# Mutations in a nanobody designed against the toxin RelE

Target, the addiction module toxin RelE from Bacteroidota: MSYKIVSTHTFDRELKRLAKKHRSIKADLYELGEQLEENPTMGDEVIDHCYKIRMAISSKNKGKSGGARIITYVYVAQETVFLLSIYDKGEQEDISNHELKKLIESLDLDQ

Starting nanobody: EVQLVESGGGLVQPGRSLTLSCAASGFDFSEYSMTWYRQAPGKQRELVAFINERRTRYADSVKGRFTISRDNAKNSIYLQMNSLRPEDTALYYCAAGDGLFMYSMGSEKYWGQGTQVTVSS

The predicted pose of the binder on its target:
């Protein structure tokens, strides 16, 4: 059973910026995407249905806590995982619950 | 100027096969993901097949019957459609985008005008 992965505008923009700095990040994300299709709730739940996933950036110096963070929202009714945000831990420490709620609201899931 | 030109549509009987082509020009083709869409009269546009440099993906309704492929040397993608059914009748068109995954909330960057496929007795 596989969930659909849907990228958001914010995620795509952030990924485009990071890909200019980290040559491996698209390949790393492809590998993560295969795992996510099989395990849509991977990572740590930060608020209801929203998960933070730690992903190493293979082209970066070794340091798992210094890799990328991917924020997801799991919409069970449509078997869909939304990719809300991606950031480099070295550039940004965390994402606030306020920002997470704004990203979730932008999905316009429940009319 | 950017162009995406579809060809290969036509009228075919159920159970037959058809190959669609999409030729691209005016942009760096190898850097883009490519998607086939279809739209039947009175219905919403739907994703059919996706290809980028790493993977292919298909809508459930066409899995096992349709195959997308890509030839960067010819700046083209193809859709091999086997075991065609009347419900496959639609305007088929290609689009180019920069997404890593089949589904994106963003708009595709470039669109073709489409080629009609009609599956009927």
């Amino acid at each position: 059973m596989s969930y659909k992965i849907v990228s958001t505008h914010t995620f795509d923009r952030e990924l485009k910026r990071l890909a200019k700095k980290h040559r491996s990040i698209k390949a790393d994300l492809y590998e993560l995407g295969e795992q996510l299709e099989e395990n849509p709730t991977m990572g740590d739940e930060v608020i209801d249905h929203c998960y933070k996933i730690r992903m190493a950036i293979s082209s970066k110096n070794k340091g798992k806590s210094g890799g990328a963070r991917i924020i997801t929202y799991v919409y069970v009714a449509q078997e869909t995982v939304f990719l809300l945000s991606i950031y480099d831990k070295g550039e940004q420490e965390d994402i606030s619950n306020h920002e997470l709620k704004k990203l979730i609201e932008s999905l316009d899931l429940d009319q | 100027e950017v162009q995406l030109v579809e060809s290969g549509g036509g009228l075919v009987q159920p159970g037959r096969s058809l190959t669609l082509s999409c030729a691209a020009s005016g942009f760096d083709f190898s850097e883009y993901s490519m998607t086939w869409y279809r739209q039947a009269p009175g219905k919403q546009r739907e994703l059919v097949a996706f290809i980028n440099e790493r993977r292919t993906r298909y809508a459930d309704s066409v899995k096992g019957r349709f195959t997308i492929s890509r030839d960067n040397a010819k700046n083209s993608i193809y859709l091999q459609m086997n075991s065609l059914r009347p419900e496959d009748t639609a305007l088929y068109y290609c689009a180019a985008g920069d997404g890593l995954f089949m589904y994106s909330m963003g708009s595709e960057k470039y669109w073709g005008q489409g080629t009609q496929v009609t599956v009927s007795s």

The site spans a RelE strand (Lys4 to Ser7) and neighbouring helices. CDR3 forms backbone hydrogen bonds with target Ser7 and reaches a hydrophobic patch of target Ile5, Leu29 and Leu83, while CDR2 faces target Tyr30 and Glu37. Numbering is sequential along each chain, and residues not attributed to the target belong to the nanobody. All structures and binding effects are computational estimates that await experimental testing.

## R57S+L100V

R57S+L100V is predicted to strengthen binding. Ser57 in CDR2 gives up a salt bridge to target Glu37. Val100 in CDR3 no longer reaches target Leu15 but still rests against target Lys26, Leu29 and Tyr30. Arg54 trades target Ala27 for a salt bridge to target Glu31, and Met105 gains target Val6, which may offset the losses. This mutant becomes the current lead.

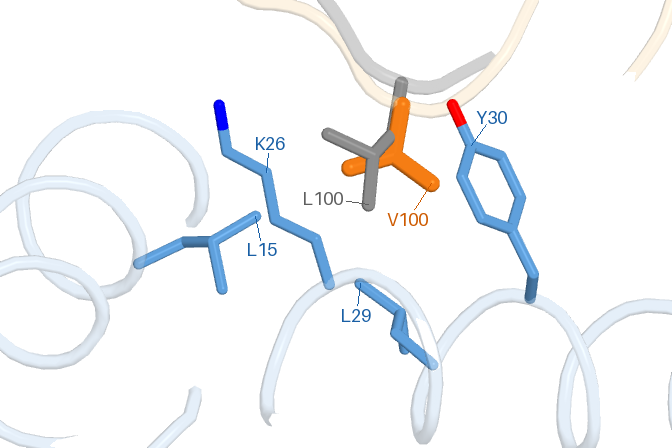
L100V beside target Leu15, Lys26, Leu29 and Tyr30, with the old side chain gray, the new one orange and target residues blue. Only one of the repeated predictions is pictured each time, with dashes for its possible hydrogen bonds; the text follows the consensus of the predictions, so the two can differ.

## N52D+V100W

N52D+V100W is predicted to weaken binding greatly. Asn52 in the current lead hydrogen-bonds to target Tyr30, which Val100 also touches. The mutant cannot be placed reliably, so crowding by tryptophan is only a possible explanation.

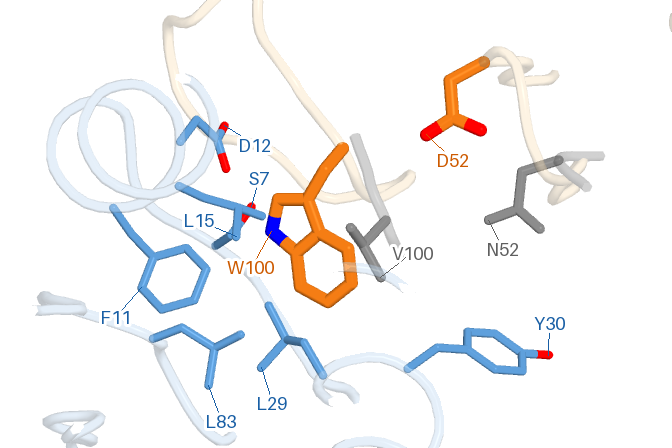
V100W and N52D with target Leu15, Leu29 and Tyr30.

## S104G+K109L

The CDR3 pair S104G+K109L is predicted to destabilize the complex severely. Glycine lacks the hydroxyl that bonds to target Ser7 and Asp12, and Met105 loses target Leu107. Leu109 removes a positive charge near target Lys16, but any relief appears insufficient.

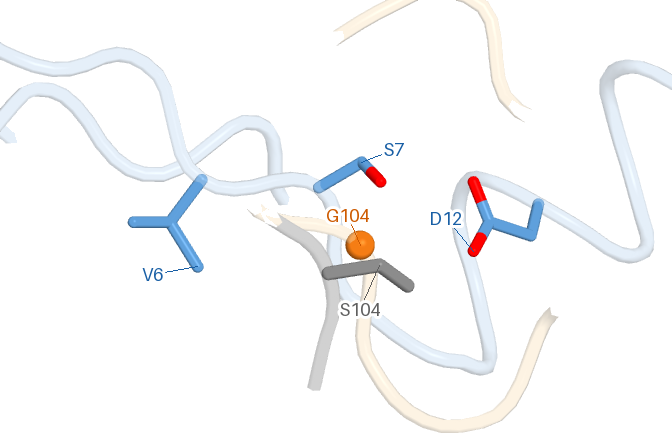
S104G beside target Val6, Ser7 and Asp12.

## E31D+D98F

E31D+D98F is predicted to impair binding. CDR1 position 31 only grazes target Lys26 with either acid. Phe98 in CDR3 gains contact with target Lys16, but removing a negative charge near two target lysines may cost more than this provides.

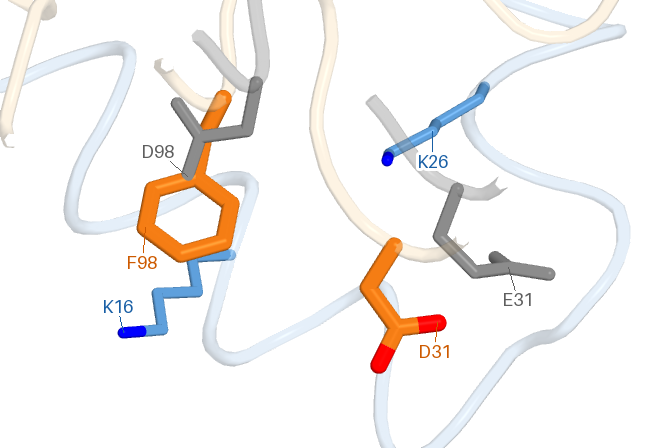
D98F and E31D near target Lys16 and Lys26.

## R54V+D98F

With R54V+D98F, binding is predicted to weaken. Val54 in CDR2 touches target Ala27, giving up arginine's contact with target Tyr30 and salt bridge to target Glu31. Phe98 again meets target Lys16. A new salt bridge from Glu53 to target Lys26 apparently does not compensate.

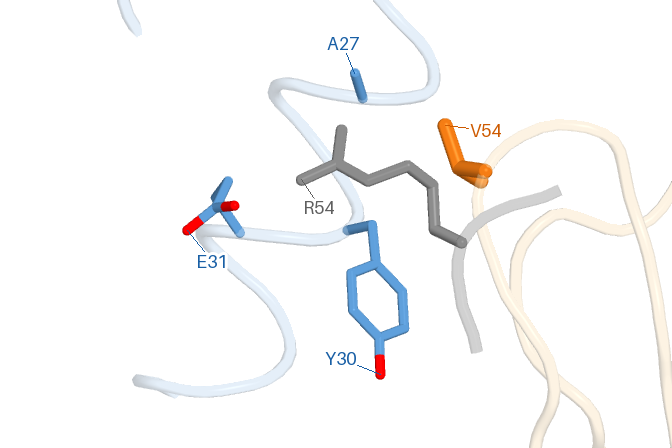
R54V beside target Ala27, Tyr30 and Glu31.

## R54V+M105A

R54V+M105A is predicted to destabilize the complex. Val54 retains target Tyr30 but cannot pair with target Glu31. Ala105 in CDR3 keeps its backbone bond to target Ser7 yet no longer reaches target Val6, Phe82 or Leu107, probably leaving hydrophobic surface uncovered.

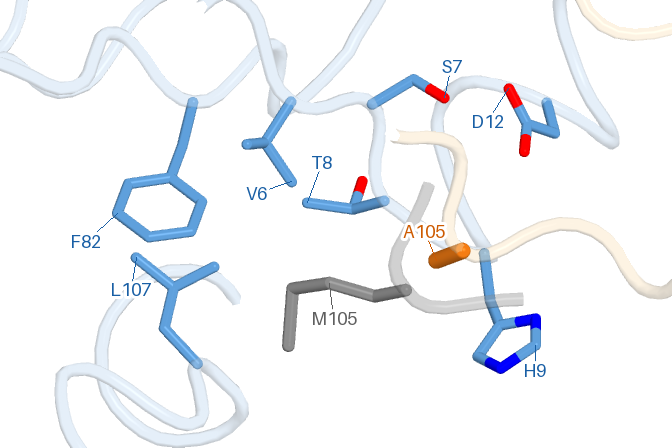
M105A with target Val6, Thr8, Phe82 and Leu107.

## V100Y+F101W

Enlarging adjacent CDR3 residues through V100Y+F101W is predicted to impair binding severely. Phe101 in the current lead nestles among target Ile5, Leu29, Gly33 and Leu83. The larger rings may not fit, although no dependable binding mode emerges to show this.

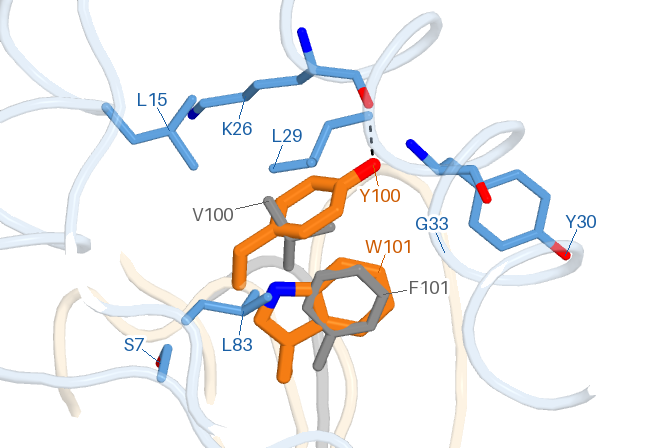
F101W and V100Y with target Leu29, Tyr30, Gly33 and Leu83.

## N52V+M105H

N52V+M105H is predicted to weaken binding sharply. Val52 loses the hydrogen bond to target Tyr30, and Arg54 disengages from target Tyr30 and Glu31. His105 preserves the backbone pairing but none of methionine's packing, suggesting that a polar ring suits this surface poorly.

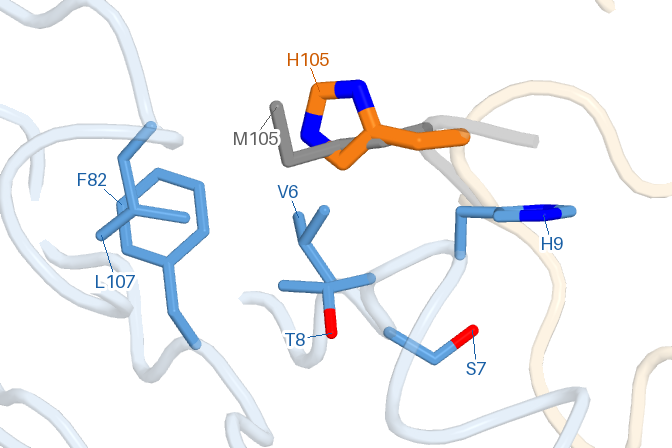
M105H with target Ser7, Thr8, Phe82 and Leu107.

## R55E+S104G

Together, R55E+S104G are predicted to destabilize the complex greatly. The mutant's placement is uncertain. Plausibly, Glu55 in CDR2 repels target Glu37, arginine's former salt-bridge partner, while Gly104 forfeits the bonds to target Ser7 and Asp12.

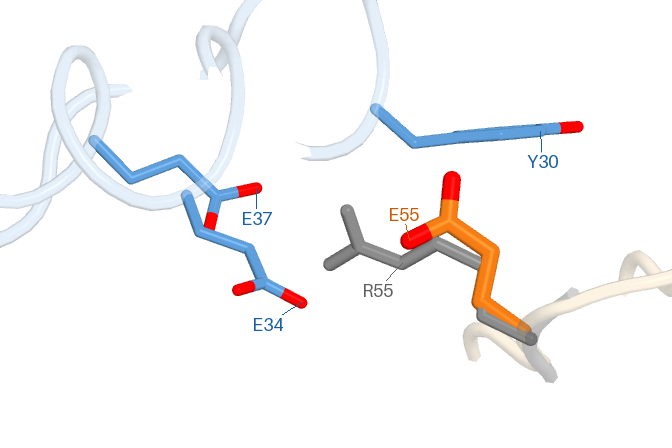
R55E overlaid on the earlier design's pose, near target Tyr30, Glu34 and Glu37.

## R55K+G106S

R55K+G106S is predicted to improve binding. Lys55 keeps the salt bridge to target Glu37, though it no longer leans on target Tyr30. Ser106 in CDR3 adds a hydrogen bond to target Asp12, which glycine hardly touches, and Arg54 regains target Ala27. A second hydroxyl on that aspartate is a plausible source of the gain. Both mutations are carried into the current lead.

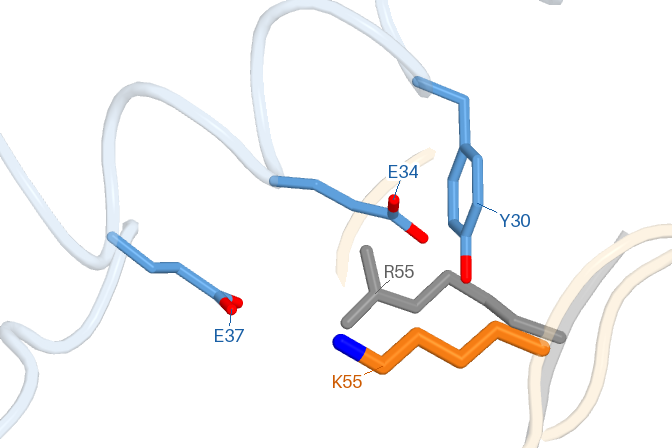
R55K beside target Tyr30, Glu34 and Glu37.

## M105A+S106G

For M105A+S106G, binding is predicted to weaken greatly. Ala105 retains only its backbone bond to target Ser7, and Gly106 drops the bond to target Asp12. Losing hydrophobic and polar contacts side by side probably loosens this stretch of CDR3.

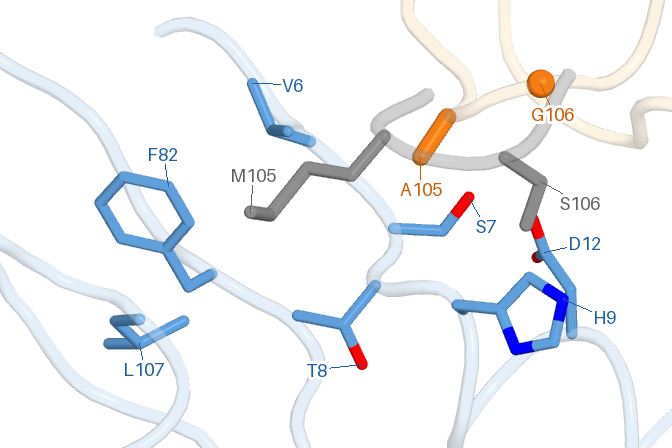
M105A and S106G with target Ser7, Asp12, Phe82 and Leu107.

## R54I+Y103V

R54I+Y103V is predicted to destabilize the complex markedly. Ile54 keeps target Tyr30 but loses target Ala27. Val103 in CDR3 loses tyrosine's packing against target Lys4 and Val6 and its backbone bond to target Ser7. The nanobody shifts: Met102 now pairs with target Ser7, while Ser104 and Met105 lose their hydrogen bonds. Tyr103 may therefore help hold the loop in register.

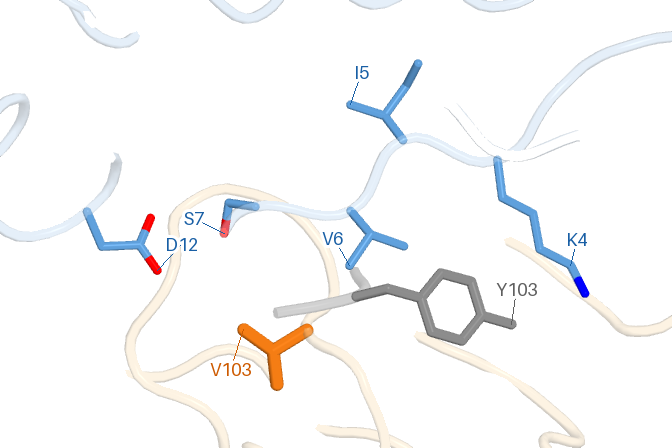
Y103V beside target Lys4, Val6 and Ser7.

## S104T+S106N

The conservative pair S104T+S106N is predicted to impair binding. Thr104 keeps both hydrogen bonds, and Asn106 bonds to and lies against target His9 as well as target Asp12. These contacts do not explain the decline.

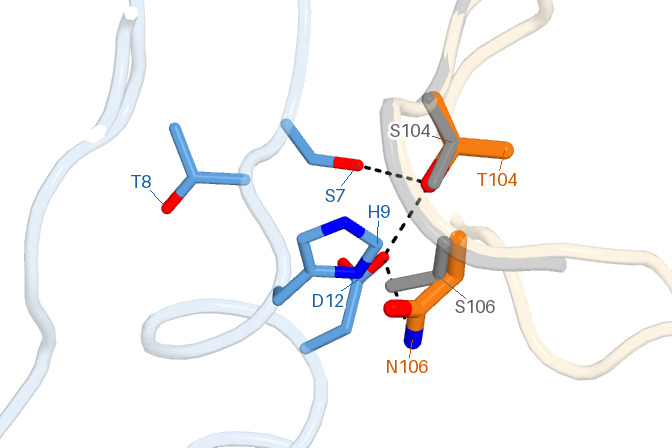
S106N and S104T near target Ser7, His9 and Asp12.

## V100L+S106R

V100L+S106R is predicted to weaken binding sharply. Leu100 touches the same target residues as valine. Arg106 lies against target His9 and Asp12 without replacing serine's hydrogen bond, so its length may prevent it from exploiting the opposite charge.

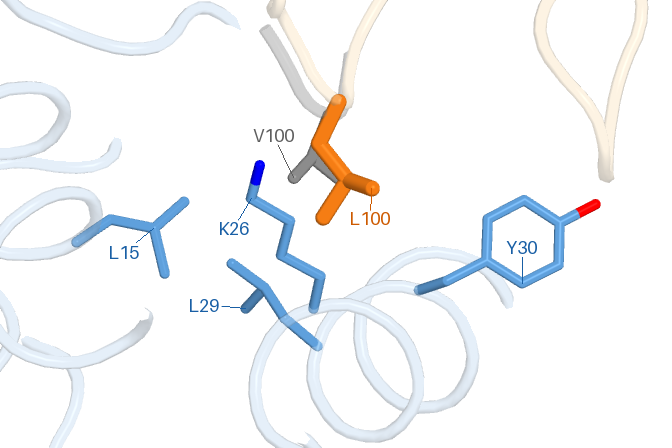
V100L beside target Leu15, Lys26, Leu29 and Tyr30.

## V100F+M105I

With V100F+M105I, the complex is predicted to be greatly destabilized. No reliable arrangement emerges. Phenylalanine may crowd valine's site at target Leu29 and Tyr30, while branched isoleucine lacks methionine's reach.

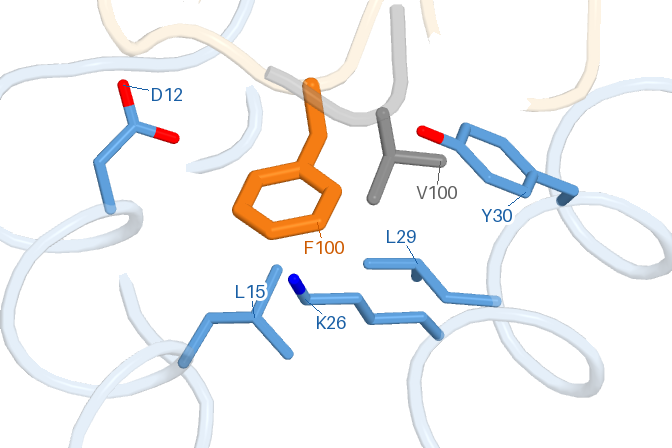
V100F with target Leu15, Lys26, Leu29 and Tyr30.

## D98S+F101I

D98S+F101I is predicted to impair binding severely. Serine cannot form the salt bridge that Asp98 makes to target Lys16 in the current lead, and isoleucine may underfill the site of Phe101. The new contacts are too uncertain to assign.

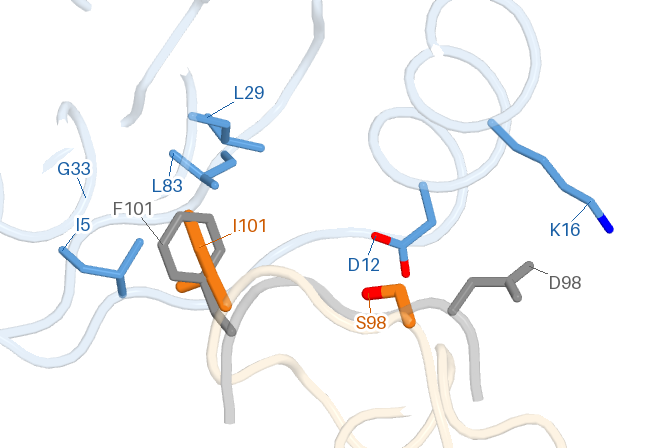
F101I and D98S with target Ile5, Lys16, Leu29 and Leu83.

## N52I+F101H

N52I+F101H is predicted to weaken binding greatly and leaves the binding mode unresolved. Asn52 only skims target Tyr30 in the current lead, so polar His101 in the hydrophobic patch seems the likelier cause, though the effects are not separated.

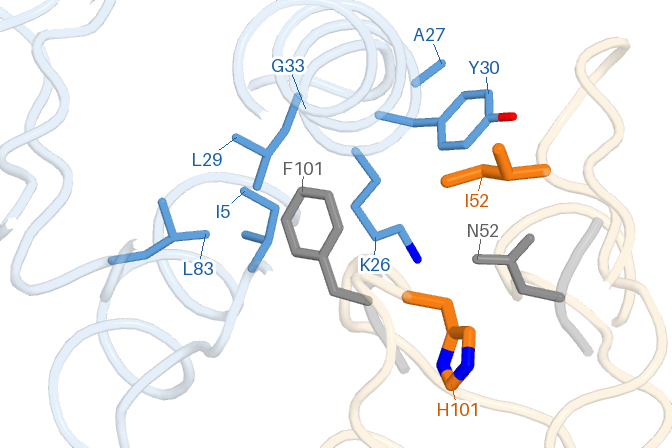
F101H and N52I with target Ile5, Leu29, Tyr30 and Leu83.

## R54V+M105I

The mutant R54V+M105I is predicted to destabilize the complex. Val54 loses target Ala27. Ile105 holds target Ser7 and Thr8 but misses target Val6, Phe82 and Leu107. Added contacts from Val100 and Phe101 to target Tyr30 apparently fall short of compensating.

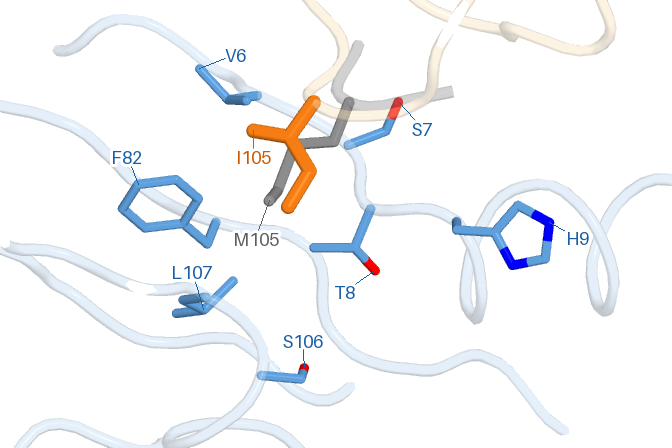
M105I with target Val6, Thr8, Phe82 and Leu107.

## D98Y+F101T

D98Y+F101T is predicted to impair binding greatly. Tyr98 lacks the charge that pairs with target Lys16, and small, polar Thr101 probably covers the hydrophobic patch poorly. The mutant has no well-defined placement.

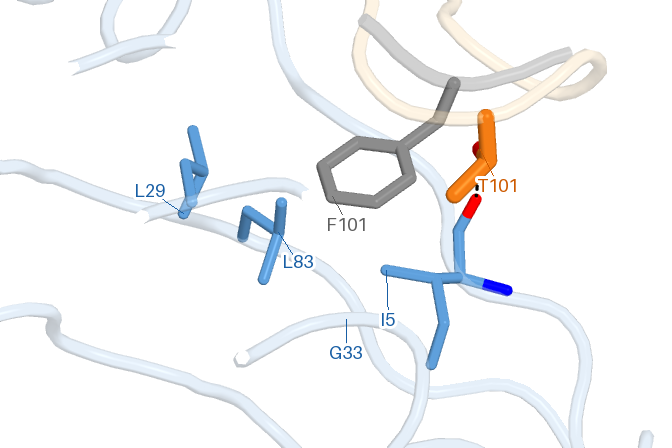
F101T with target Ile5, Leu29, Gly33 and Leu83.

## R55K+R57S+L100V+G106S

The best design overall carries R55K+R57S+L100V+G106S. These mutations are predicted to strengthen binding greatly over the start, and the modelled interface is of moderate confidence.

Final nanobody: EVQLVESGGGLVQPGRSLTLSCAASGFDFSEYSMTWYRQAPGKQRELVAFINERKTSYADSVKGRFTISRDNAKNSIYLQMNSLRPEDTALYYCAAGDGVFMYSMSSEKYWGQGTQVTVSS

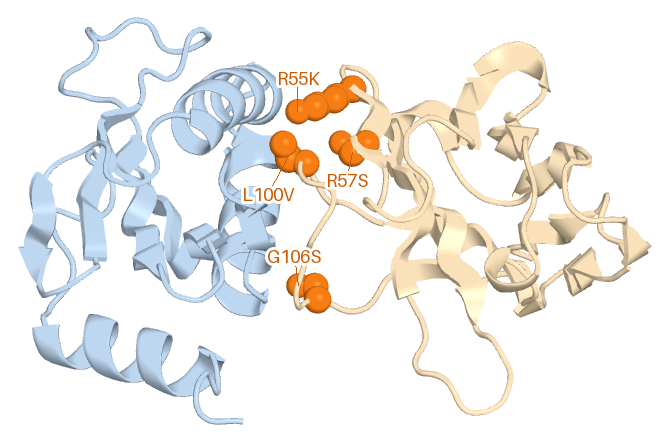
The final complex, with RelE pale blue, the nanobody pale orange and side chains that differ from the start as orange spheres.

Because every mutant pairs two mutations, preferences at single positions are inferences. The predictions favor an interface carried mainly by CDR3. Tyr103 and Met105 pair with the backbone of target Ser7, with an aromatic ring at 103 and a long, flexible hydrophobic chain at 105 covering the adjacent surface. Phe101 fills the hydrophobic patch beside a compact Val100, and small hydroxyl side chains at 104 and 106 engage target Asp12. Around this core, the predictions favor an acid at 98 facing target Lys16, a positive charge at 55 facing target Glu37, and arginine at 54 over target Ala27 and Tyr30.

They disfavor aromatics at 100, larger, smaller or more polar replacements for Phe101, and short, branched or polar residues at 105. They also argue against branched residues at 54 or 103, replacing either serine at 104 and 106, neutralizing Asp98 and reversing the charge at 55.